# Side-chain changes in a minibinder against a bacterial HD/PDEase domain-containing protein

## The target surface

The binder covered a surface of helices and loops on a bacterial HD/PDEase domain-containing protein, where nonpolar side chains lay among charged ones. Structures and binding outcomes alike were computed, and none was measured.

Target sequence: MIPTEEEIKKLWDTYQLPDTKRVHVRLVARVAKFFAEKIPVHTNLLVAAALLHDIDKAAEKLPGERHPDGAVRILREEGMGEVADIVATHPLHAILDPTICPKTIEQKILYLADKMVKYDIVGVDQRFALWRAEQLPQEAREILDASYPKVKALEKEVFNIAGITHADIARLA

Starting binder sequence: MIDLRELSEEERNRLAARDWEGLFELIRQQGDRVSPETYKRFIIEMLDFDSPKEFVEYVVRYLRQ

Predicted starting complex, target first:
């Protein structure tokens, strides 16, 4: 099932998604929709995945769950298995593991769009700069350093398929 | 040595004031209570939280399981 925006807003209320996360996921959906205007994809499915990818952020985690496991569980319980499949591959570290990395075009677009947004559309390079400014422990900085070239390769891939440039992203902000 | 499973209210308040580096220094000080695998998990998961305070509550609950 692919939910409408009204159904998505009810899910946000049910799972108490914080307002700051609602701003974030709306911006991710805006970026994802922009790519969907240039790339043949299942647009409604992708937009729903973008709006719901953080649905577990205020929800109770079950033992052994890490984000996005809670979101995947919630979405499958709601009958939204196709949405859950796109959400499953979006965390930063997934690009480092070929068993869980984004593979479909929808998965790649959601992954990339999420890495271009914090509480504003900033693009990949500024998003990484914001992480590095957080005074992170060395081990987290190493994850950023390992993932960055792979995220940039994904950016290049998606931008080439879409026929867009960084100037197009700046105008979308 | 602070045991993250047995924090007083005052200790939780002090942790809420730490930056990420300071919080992870305390996690490193847990020694055998936090396995290398659990530490690596915490490093990966911290990037999904907005603040050290949010993450402290998760860590406390995880270690109490």
């Amino acid at each position: 099932m692919i939910p409408t925006e009204e159904e998505i807003k009810k899910l946000w209320d049910t799972y108490q998604l914080p307002d700051t996360k609602r701003v974030h996921v709306r911006l991710v959906a805006r970026v994802a929709k922009f790519f969907a205007e240039k790339i043949p994809v299942h647009t409604n499915l992708l937009v729903a995945a973008a709006l719901l990818h953080d649905i577990d952020k205020a929800a109770e985690k079950l033992p052994g769950e890490r984000h996005p496991d809670g979101a995947v569980r919630i979405l499958r319980e709601e009958g939204m298995g196709e949405v859950a499949d796109i959400v499953a591959t979006h965390p930063l570290h997934a690009i480092l593991d070929p068993t869980i990395c984004p593979k479909t075009i929808e998965q790649k677009i959601l992954y990339l769009a999420d890495k271009m947004v914090k509480y504003d559309i900033v693009g990949v390079d500024q998003r990484f700069a914001l992480w590095r400014a957080e005074q992170l422990p060395q081990e987290a900085r190493e994850i950023l350093d390992a993932s960055y070239p792979k995220v940039k390769a994904l950016e290049k891939e998606v931008f080439n398929i879409a026929g867009i440039t960084h100037a197009d992203i700046a105008r979308l902000a | 040595m602070i045991d993250l499973r047995e924090l007083s209210e005052e200790e939780r308040n002090r942790l809420a004031a730490r930056d990420w580096e300071g919080l992870f220094e305390l996690i490193r000080q847990q020694g055998d209570r936090v396995s290398p695998e659990t530490y690596k998990r915490f490093i990966i998961e911290m990037l999904d939280f907005d603040s050290p305070k949010e993450f402290v509550e998760y860590v406390v609950r995880y270690l109490r399981q």

Helices 2 and 3 of the 65-residue binder met the target between Glu134 and Ala140. Helix 3 also reached the target's Lys57, Arg66, His67 and His93, and the loop after it lay by the target's Lys21 and Tyr119. Each mutant was made from the current lead, initially the starting design, and compared with it.

## The nonpolar face of helix 3

M46A shortened the binder's Met46, which rested on target Pro137. Carrying it, the binder was predicted to bind more weakly than the current lead, and the change was dropped. Ala46 made no steady contact, and the binder's Tyr39 lost its hydrogen bond to target Glu139. A methyl group was probably too short to cover this nonpolar surface.

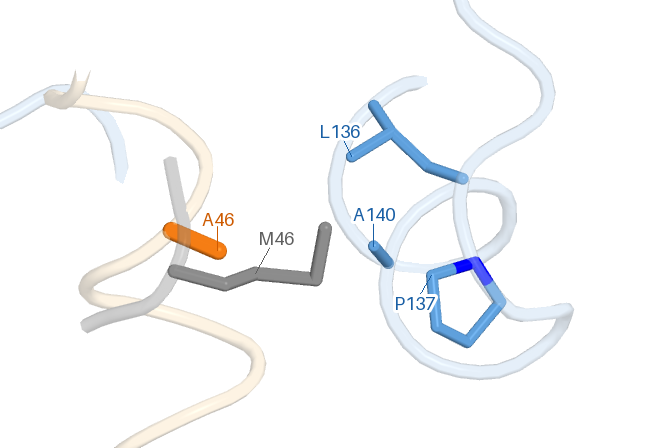
M46A is shown near target Leu136, Pro137 and Ala140, with the old side chain gray, the new one orange and target residues blue. These views use one predicted model apiece and draw its polar contacts as dashes; the text counts only contacts that most of the models share.

L47F replaced the binder's Leu47, which touched target Leu136. The mutant gained predicted affinity and became the current lead. Phe47 lay against the target's Leu92, Trp131, Ala140, Ile143 and Leu144. The broad ring probably filled this hydrophobic pocket well enough to outweigh hydrogen bonds lost elsewhere, to target Gly64 and Tyr119.

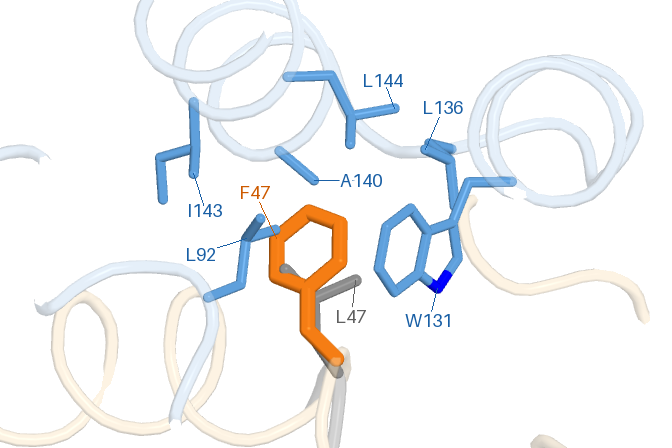
L47F is shown with target Leu92, Trp131, Leu136, Ala140, Ile143 and Leu144.

F47I put a branched aliphatic side chain in place of the ring in that pocket. With this change the complex was expected to be far less stable, so Phe47 stayed. Ile47 kept most of the same neighbors and formed a backbone hydrogen bond to target Trp131, but no longer reached target Leu144. Hydrophobicity alone was apparently not enough, and size and shape mattered too.

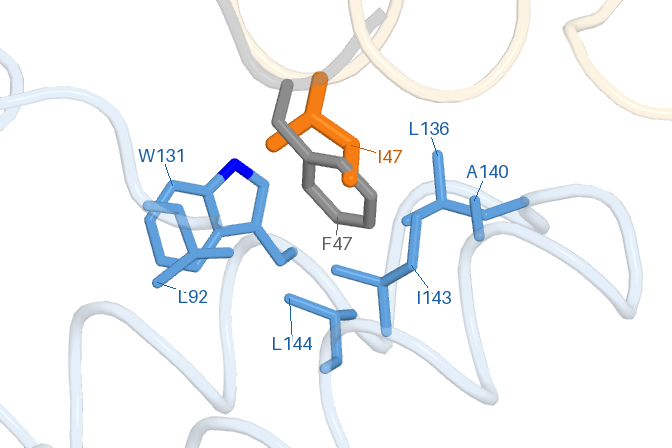
F47I is shown with target Leu92, Trp131, Ala140, Ile143 and Leu144.

## Helix 2 and the rim of the pocket

D19S/G22A/E45D/D48E altered the binder's Asp19, which touched target Gln135, and Gly22, which had no steady partner. It also altered Glu45, beside target Arg66, and Asp48, which touched target His67 and bonded through its backbone to target Lys57. Carrying these changes, the binder was predicted to bind more strongly, and it became the current lead. Asp45 formed a salt bridge with target Arg66, and Glu48 formed one with target Lys57. The binder's Arg28 also paired with target Glu139. Better charge pairing was a plausible cause, although no single change could be credited.

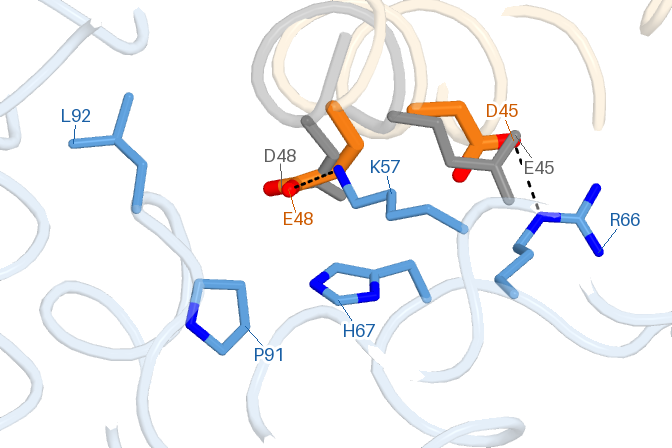
D48E and E45D are shown with target Lys57, Arg66, His67, Pro91 and Leu92.

W20Y/I44A reduced the binder's Trp20, which lay on target Glu134 and Leu136 and hydrogen-bonded to the former, and Ile44, which touched target His93. This mutant gained modelled affinity and took over as the current lead. Both smaller residues kept their neighbors, though the hydrogen bond was lost. The binder's Glu48 gave up its salt bridge but reached target Pro91 and the backbone of Leu92, while the binder's Met46 moved from target Pro137 to Leu136. Less bulk may have let helix 3 settle differently, but the two changes were not tested separately.

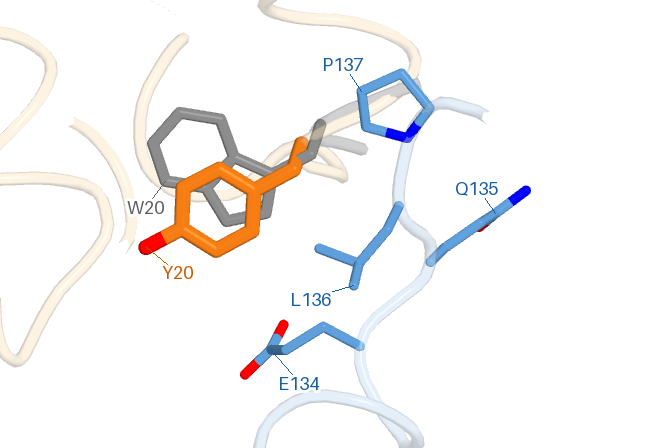
W20Y is shown with target Glu134, Gln135, Leu136 and Pro137.

E21A trimmed the binder's Glu21, which touched target Gln135 and shared a backbone-to-backbone hydrogen bond with it. The complex was computed to be about as stable as before, and the change was not kept. Ala21 preserved both interactions, suggesting that the carboxylate contributed little.

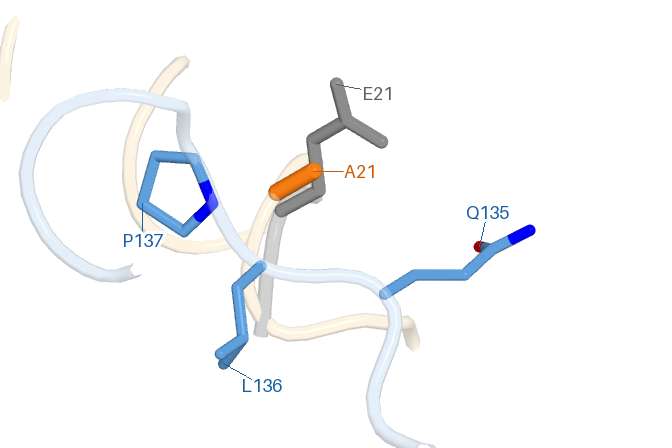
E21A is shown with target Gln135, Leu136 and Pro137.

## The C-terminus and helix 3

Q65N shortened the binder's Gln65, which hydrogen-bonded to the side chain and backbone of target Lys61 and touched target Pro63. Carrying it, the binder was predicted to be little different from the current lead, which stayed. Asn65 retained only the bond to the backbone, so the other contacts at this chain end were probably worth little.

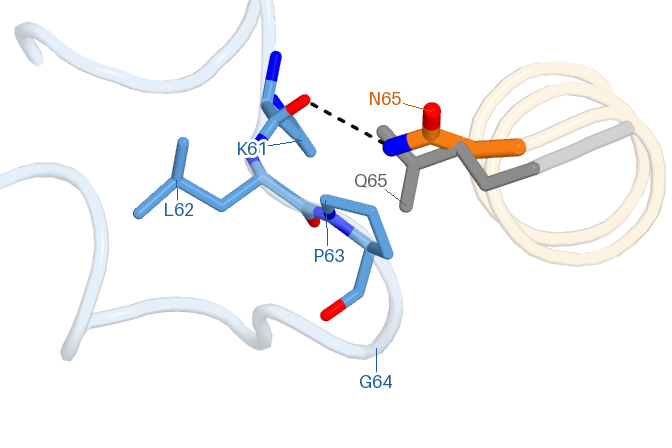
Q65N is shown with target Lys61, Leu62, Pro63 and Gly64.

Y20W/T38S/R41M/F47L changed the binder's Tyr20, on target Glu134 and Leu136, and Thr38, which had no steady contact. It also changed Arg41, close to the like charge of target Arg66, and Phe47 in the pocket. The mutant lost predicted affinity and was set aside. Trp20 regained its hydrogen bond, Met41 removed the like-charge pairing, and Leu47 touched the same pocket residues as the ring had, so the contacts at these positions did not explain the loss. The binder's Arg28 lost its salt bridge, and leucine may have filled the pocket less fully.

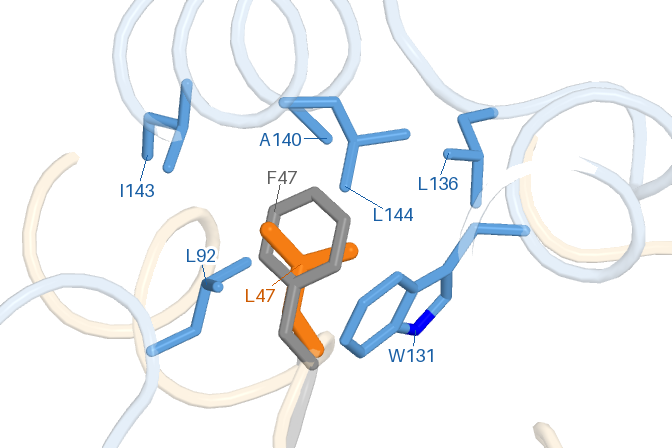
F47L is shown with target Leu92, Trp131, Ala140, Ile143 and Leu144.

## The acidic residues of helices 3 and 4

E48K reversed the charge of the binder's Glu48, which touched target His67 and Pro91, bonded to target Lys57 and Leu92, and sat near target Asp114. The modelled complex was less stable, and Glu48 was retained. Lys48 bonded to the backbone of target His67, but lost target Pro91 and Leu92 and approached the positive charge of target Arg66. That repulsion and the lost contacts probably outweighed any relief from removing an acid near target Asp114.

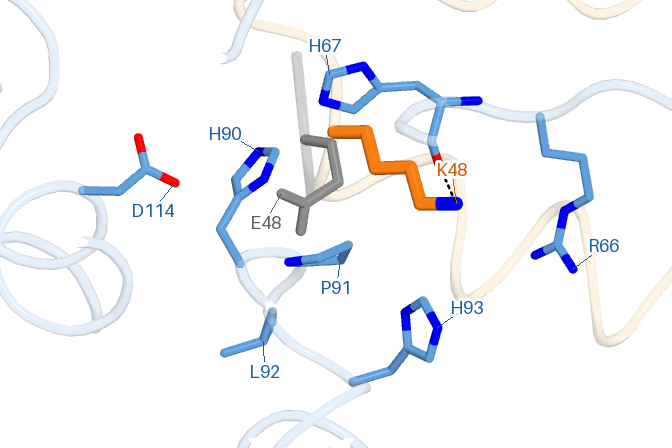
E48K is shown with target Arg66, His67, Pro91, Leu92 and Asp114.

Y39F/D45E/E48P/E54D changed the binder's Glu48 again, along with Tyr39, which grazed target Pro137 and Glu139, and Asp45 and Glu54, which formed salt bridges with target Arg66 and Lys21, respectively. Carrying this set, the binder was expected to bind far more weakly, and it was discarded. Both salt bridges disappeared, and Pro48 lacked the hydrogen bond to the backbone of target Leu92. Proline may also have strained the end of helix 3, but the effects could not be separated.

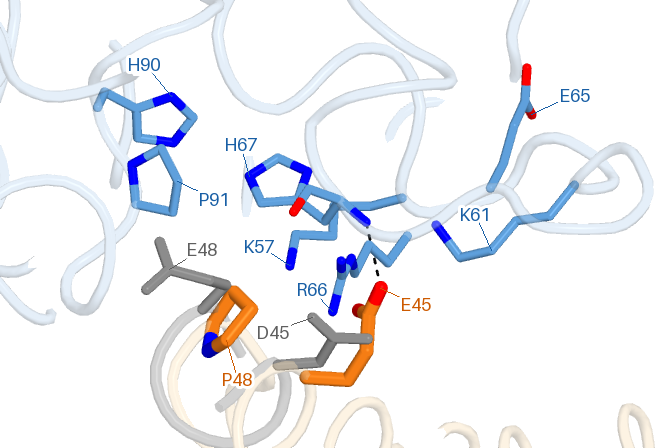
E48P and D45E are shown with target Lys57, Arg66, His67 and Pro91.

D45N neutralized the binder's Asp45, the partner of target Arg66, with little change in size. The mutant lost computed affinity and was not carried forward. Asn45 instead touched target His67 and bonded to its backbone. In this pose, a neutral hydrogen bond seemed a poor substitute for the salt bridge.

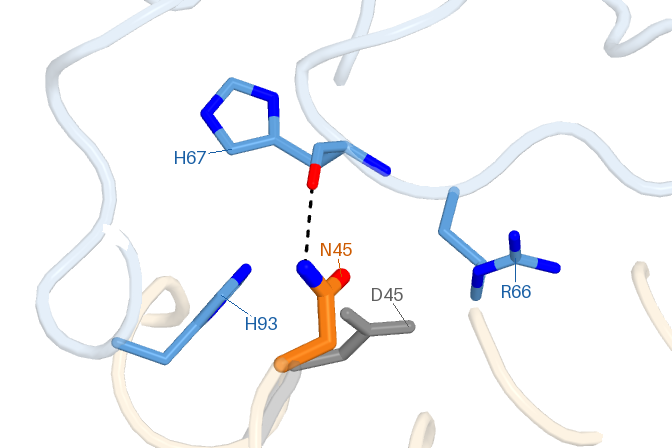
D45N is shown with target Arg66, His67 and His93.

D45W placed a large aromatic ring at the same position opposite target Arg66. With it, the complex was predicted to be far less stable, so Asp45 stayed. Trp45 lay against target Arg66 and His67 with no salt bridge, and the binder's Glu54 lost its own bridge to target Lys21. The added bulk probably disturbed neighboring contacts on top of removing the charge.

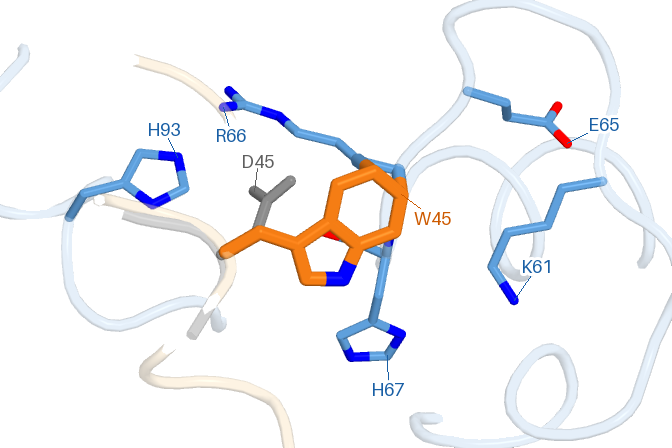
D45W is shown with target Lys61, Glu65, Arg66, His67 and His93.

## The aromatic contacts and helix 4

Y20L/F47L removed the binder's Tyr20 ring from target Glu134 and Leu136, and its Phe47 ring from the pocket. Carrying both changes, the binder was modelled as far weaker than the current lead, which stayed. Leu20 touched only target Glu134, while Leu47 gained target Leu136 but lost Leu92. The result fitted the earlier preference for phenylalanine, although position 20 may have shared the blame.

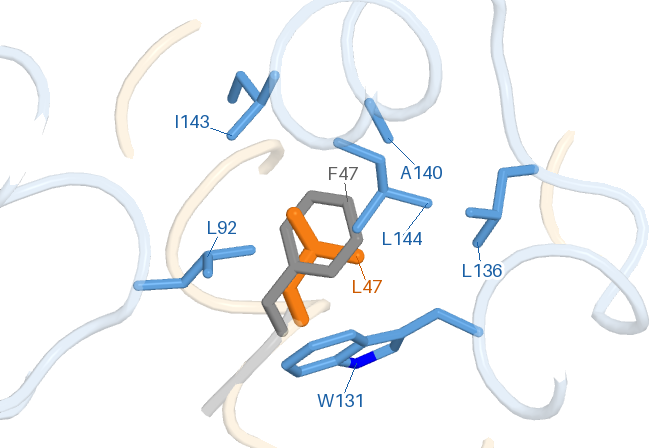
F47L is shown with target Leu92, Trp131, Leu136, Ala140, Ile143 and Leu144.

D45K/E54L replaced the binder's Asp45 and Glu54, the acids paired with target Arg66 and Lys21. The mutant roughly kept its predicted affinity and was not adopted. The binder shifted on the target, with Lys45 forming a salt bridge to target Asp56 and Leu54 resting on target Pro18, Lys21 and Ala59. These new contacts may have offset the lost ones, so an acid at position 45 was not the only workable arrangement.

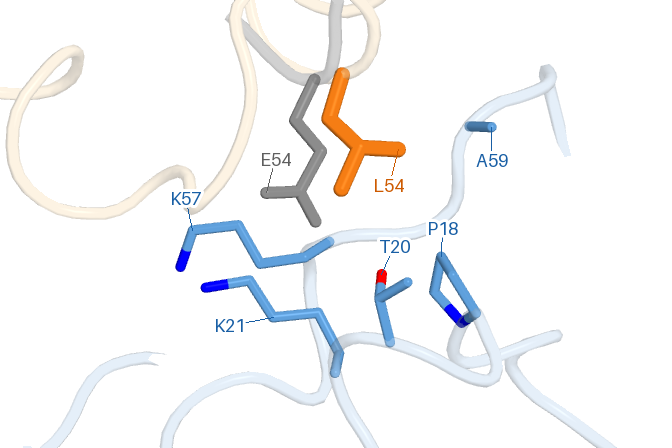
E54L is shown with target Pro18, Thr20, Lys21, Lys57 and Ala59.

F24D/F47N/S51D/Y62R replaced the binder's Phe24 on target Pro137, Phe47 in the pocket, Ser51 at the edge of target Tyr119, and Tyr62 against target Lys61 and Gly64. The complex was expected to be far less stable, and the mutant was rejected. The binder could not be placed reliably, so no new contacts could be assigned. Exchanging aromatic rings for polar groups probably removed much of the hydrophobic interface.

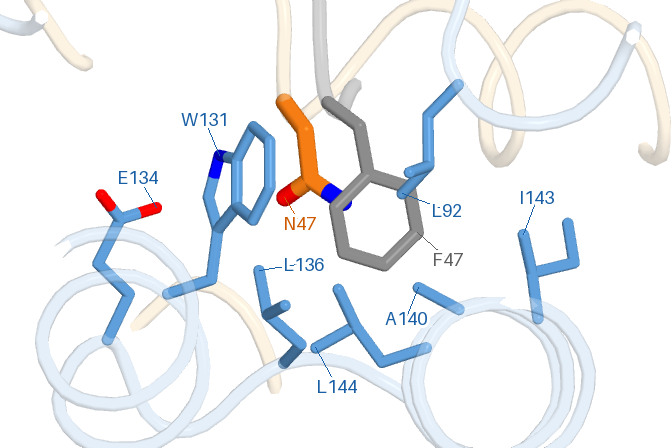
F47N is shown with target Leu92, Trp131, Ala140, Ile143 and Leu144.

Y39H/E54K altered the binder's Tyr39, lightly touching target Pro137 and Glu139, and Glu54, paired with target Lys21. Carrying this pair, the binder was predicted to bind far more weakly, and neither change was kept. His39 only brushed target Glu139, Lys54 had no steady partner, and the binder's Arg28 lost its salt bridge. Repulsion between Lys54 and target Lys21 was a plausible cause, though it was not isolated.

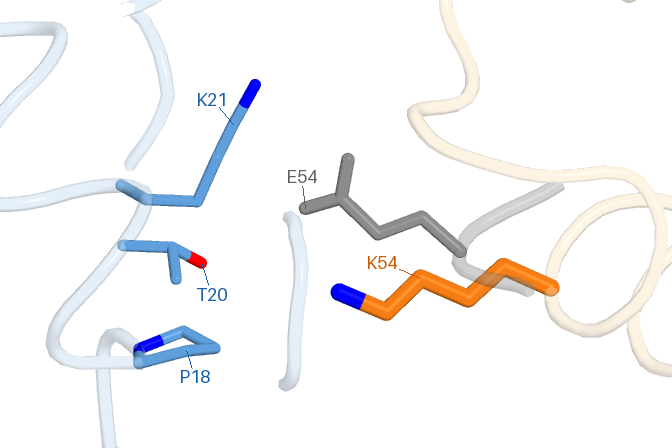
E54K is shown with target Pro18, Thr20 and Lys21.

## The edges of the interface

A44M/D50N/Y58F/Q65N changed the binder's Ala44, on target His93, and Asp50, which paired with target Lys21 and bonded through its backbone to target Tyr119. It also changed Tyr58, in slight contact around target Arg66, and Gln65, by target Lys61 and Pro63. The mutant kept about the same modelled affinity, and the current lead stayed. Met44 still touched target His93, and Phe58 rested on target Arg66. Asn50 lost the salt bridge but kept the backbone bond and reached target Lys118. Either these positions were tolerant or their effects cancelled.

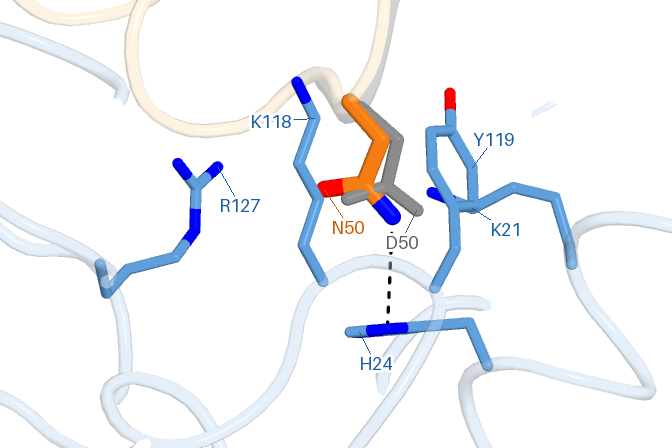
D50N is shown with target Lys21, His24, Lys118, Tyr119 and Arg127.

E21S put a small hydroxyl side chain in place of the binder's Glu21, next to target Gln135. The predicted stability of the complex was about unchanged, and Glu21 was retained. Ser21 kept the backbone bond and added hydrogen bonds to the backbones of target Gln135 and Leu136. As with alanine, the side chain seemed to matter little, perhaps because the new bonds merely replaced bonds to water.

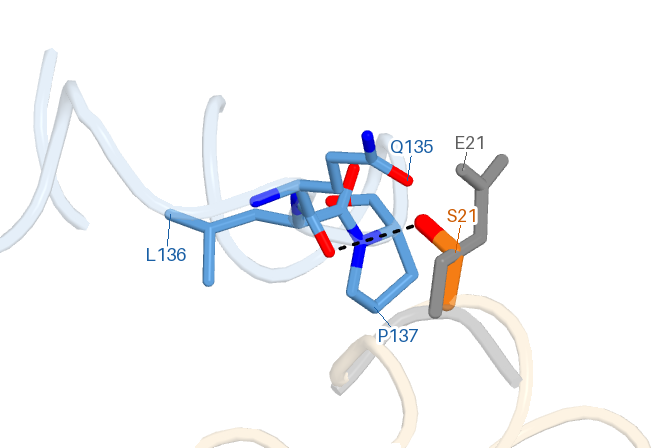
E21S is shown with target Gln135, Leu136 and Pro137.

A44N introduced an amide at the binder's Ala44, which touched target His93. Carrying it, the binder was expected to bind much like the current lead, and the change was not kept. Asn44 touched the same histidine, as isoleucine, alanine and methionine had, which suggested a permissive position.

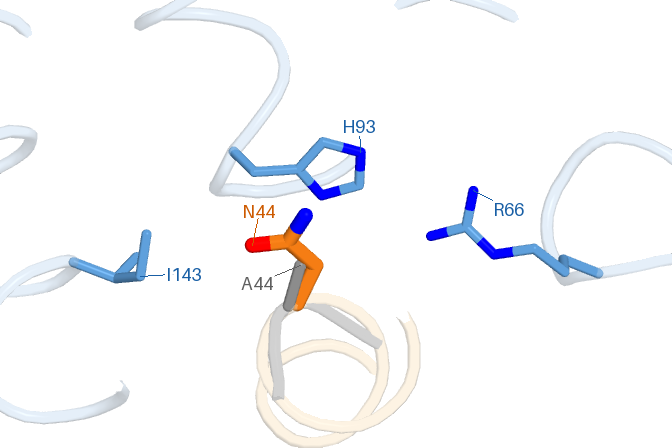
A44N is shown with target Arg66, His93 and Ile143.

## What the predictions favored

The best design carried D19S/W20Y/G22A/I44A/E45D/L47F/D48E. It was predicted to bind far better than the starting design, and its interface was modelled with confidence.

Final binder sequence: MIDLRELSEEERNRLAARSYEALFELIRQQGDRVSPETYKRFIADMFEFDSPKEFVEYVVRYLRQ

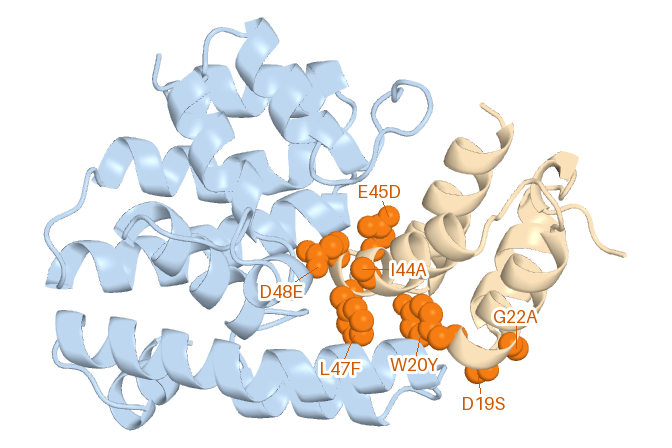
The whole final complex is shown with the target pale blue, the binder pale orange and the side chains that differ from the start as orange spheres.

The predictions most clearly favored phenylalanine at binder position 47, in the pocket formed by target Leu92, Trp131, Ala140, Ile143 and Leu144. Beside it, they favored methionine over alanine at position 46. Rings at binder positions 20 and 24 covered target Leu136 and Pro137, although they were changed only in combinations.

Around this core, the predictions favored acids: Asp45 facing target Arg66, Glu48 reaching the backbone of target Leu92 and, less certainly, Glu54 facing target Lys21. Positions 45 and 54 gave up their acids without predicted cost only together and in a shifted pose. Binder positions 21, 44 and 65 tolerated the alternatives tried.

The changes to avoid, according to the predictions, were smaller side chains at binder positions 46 and 47, asparagine or tryptophan at 45, and lysine at 48. Proline at 48, lysine at 54 and polar replacements for the aromatic residues were also suspect, on the evidence of combined changes.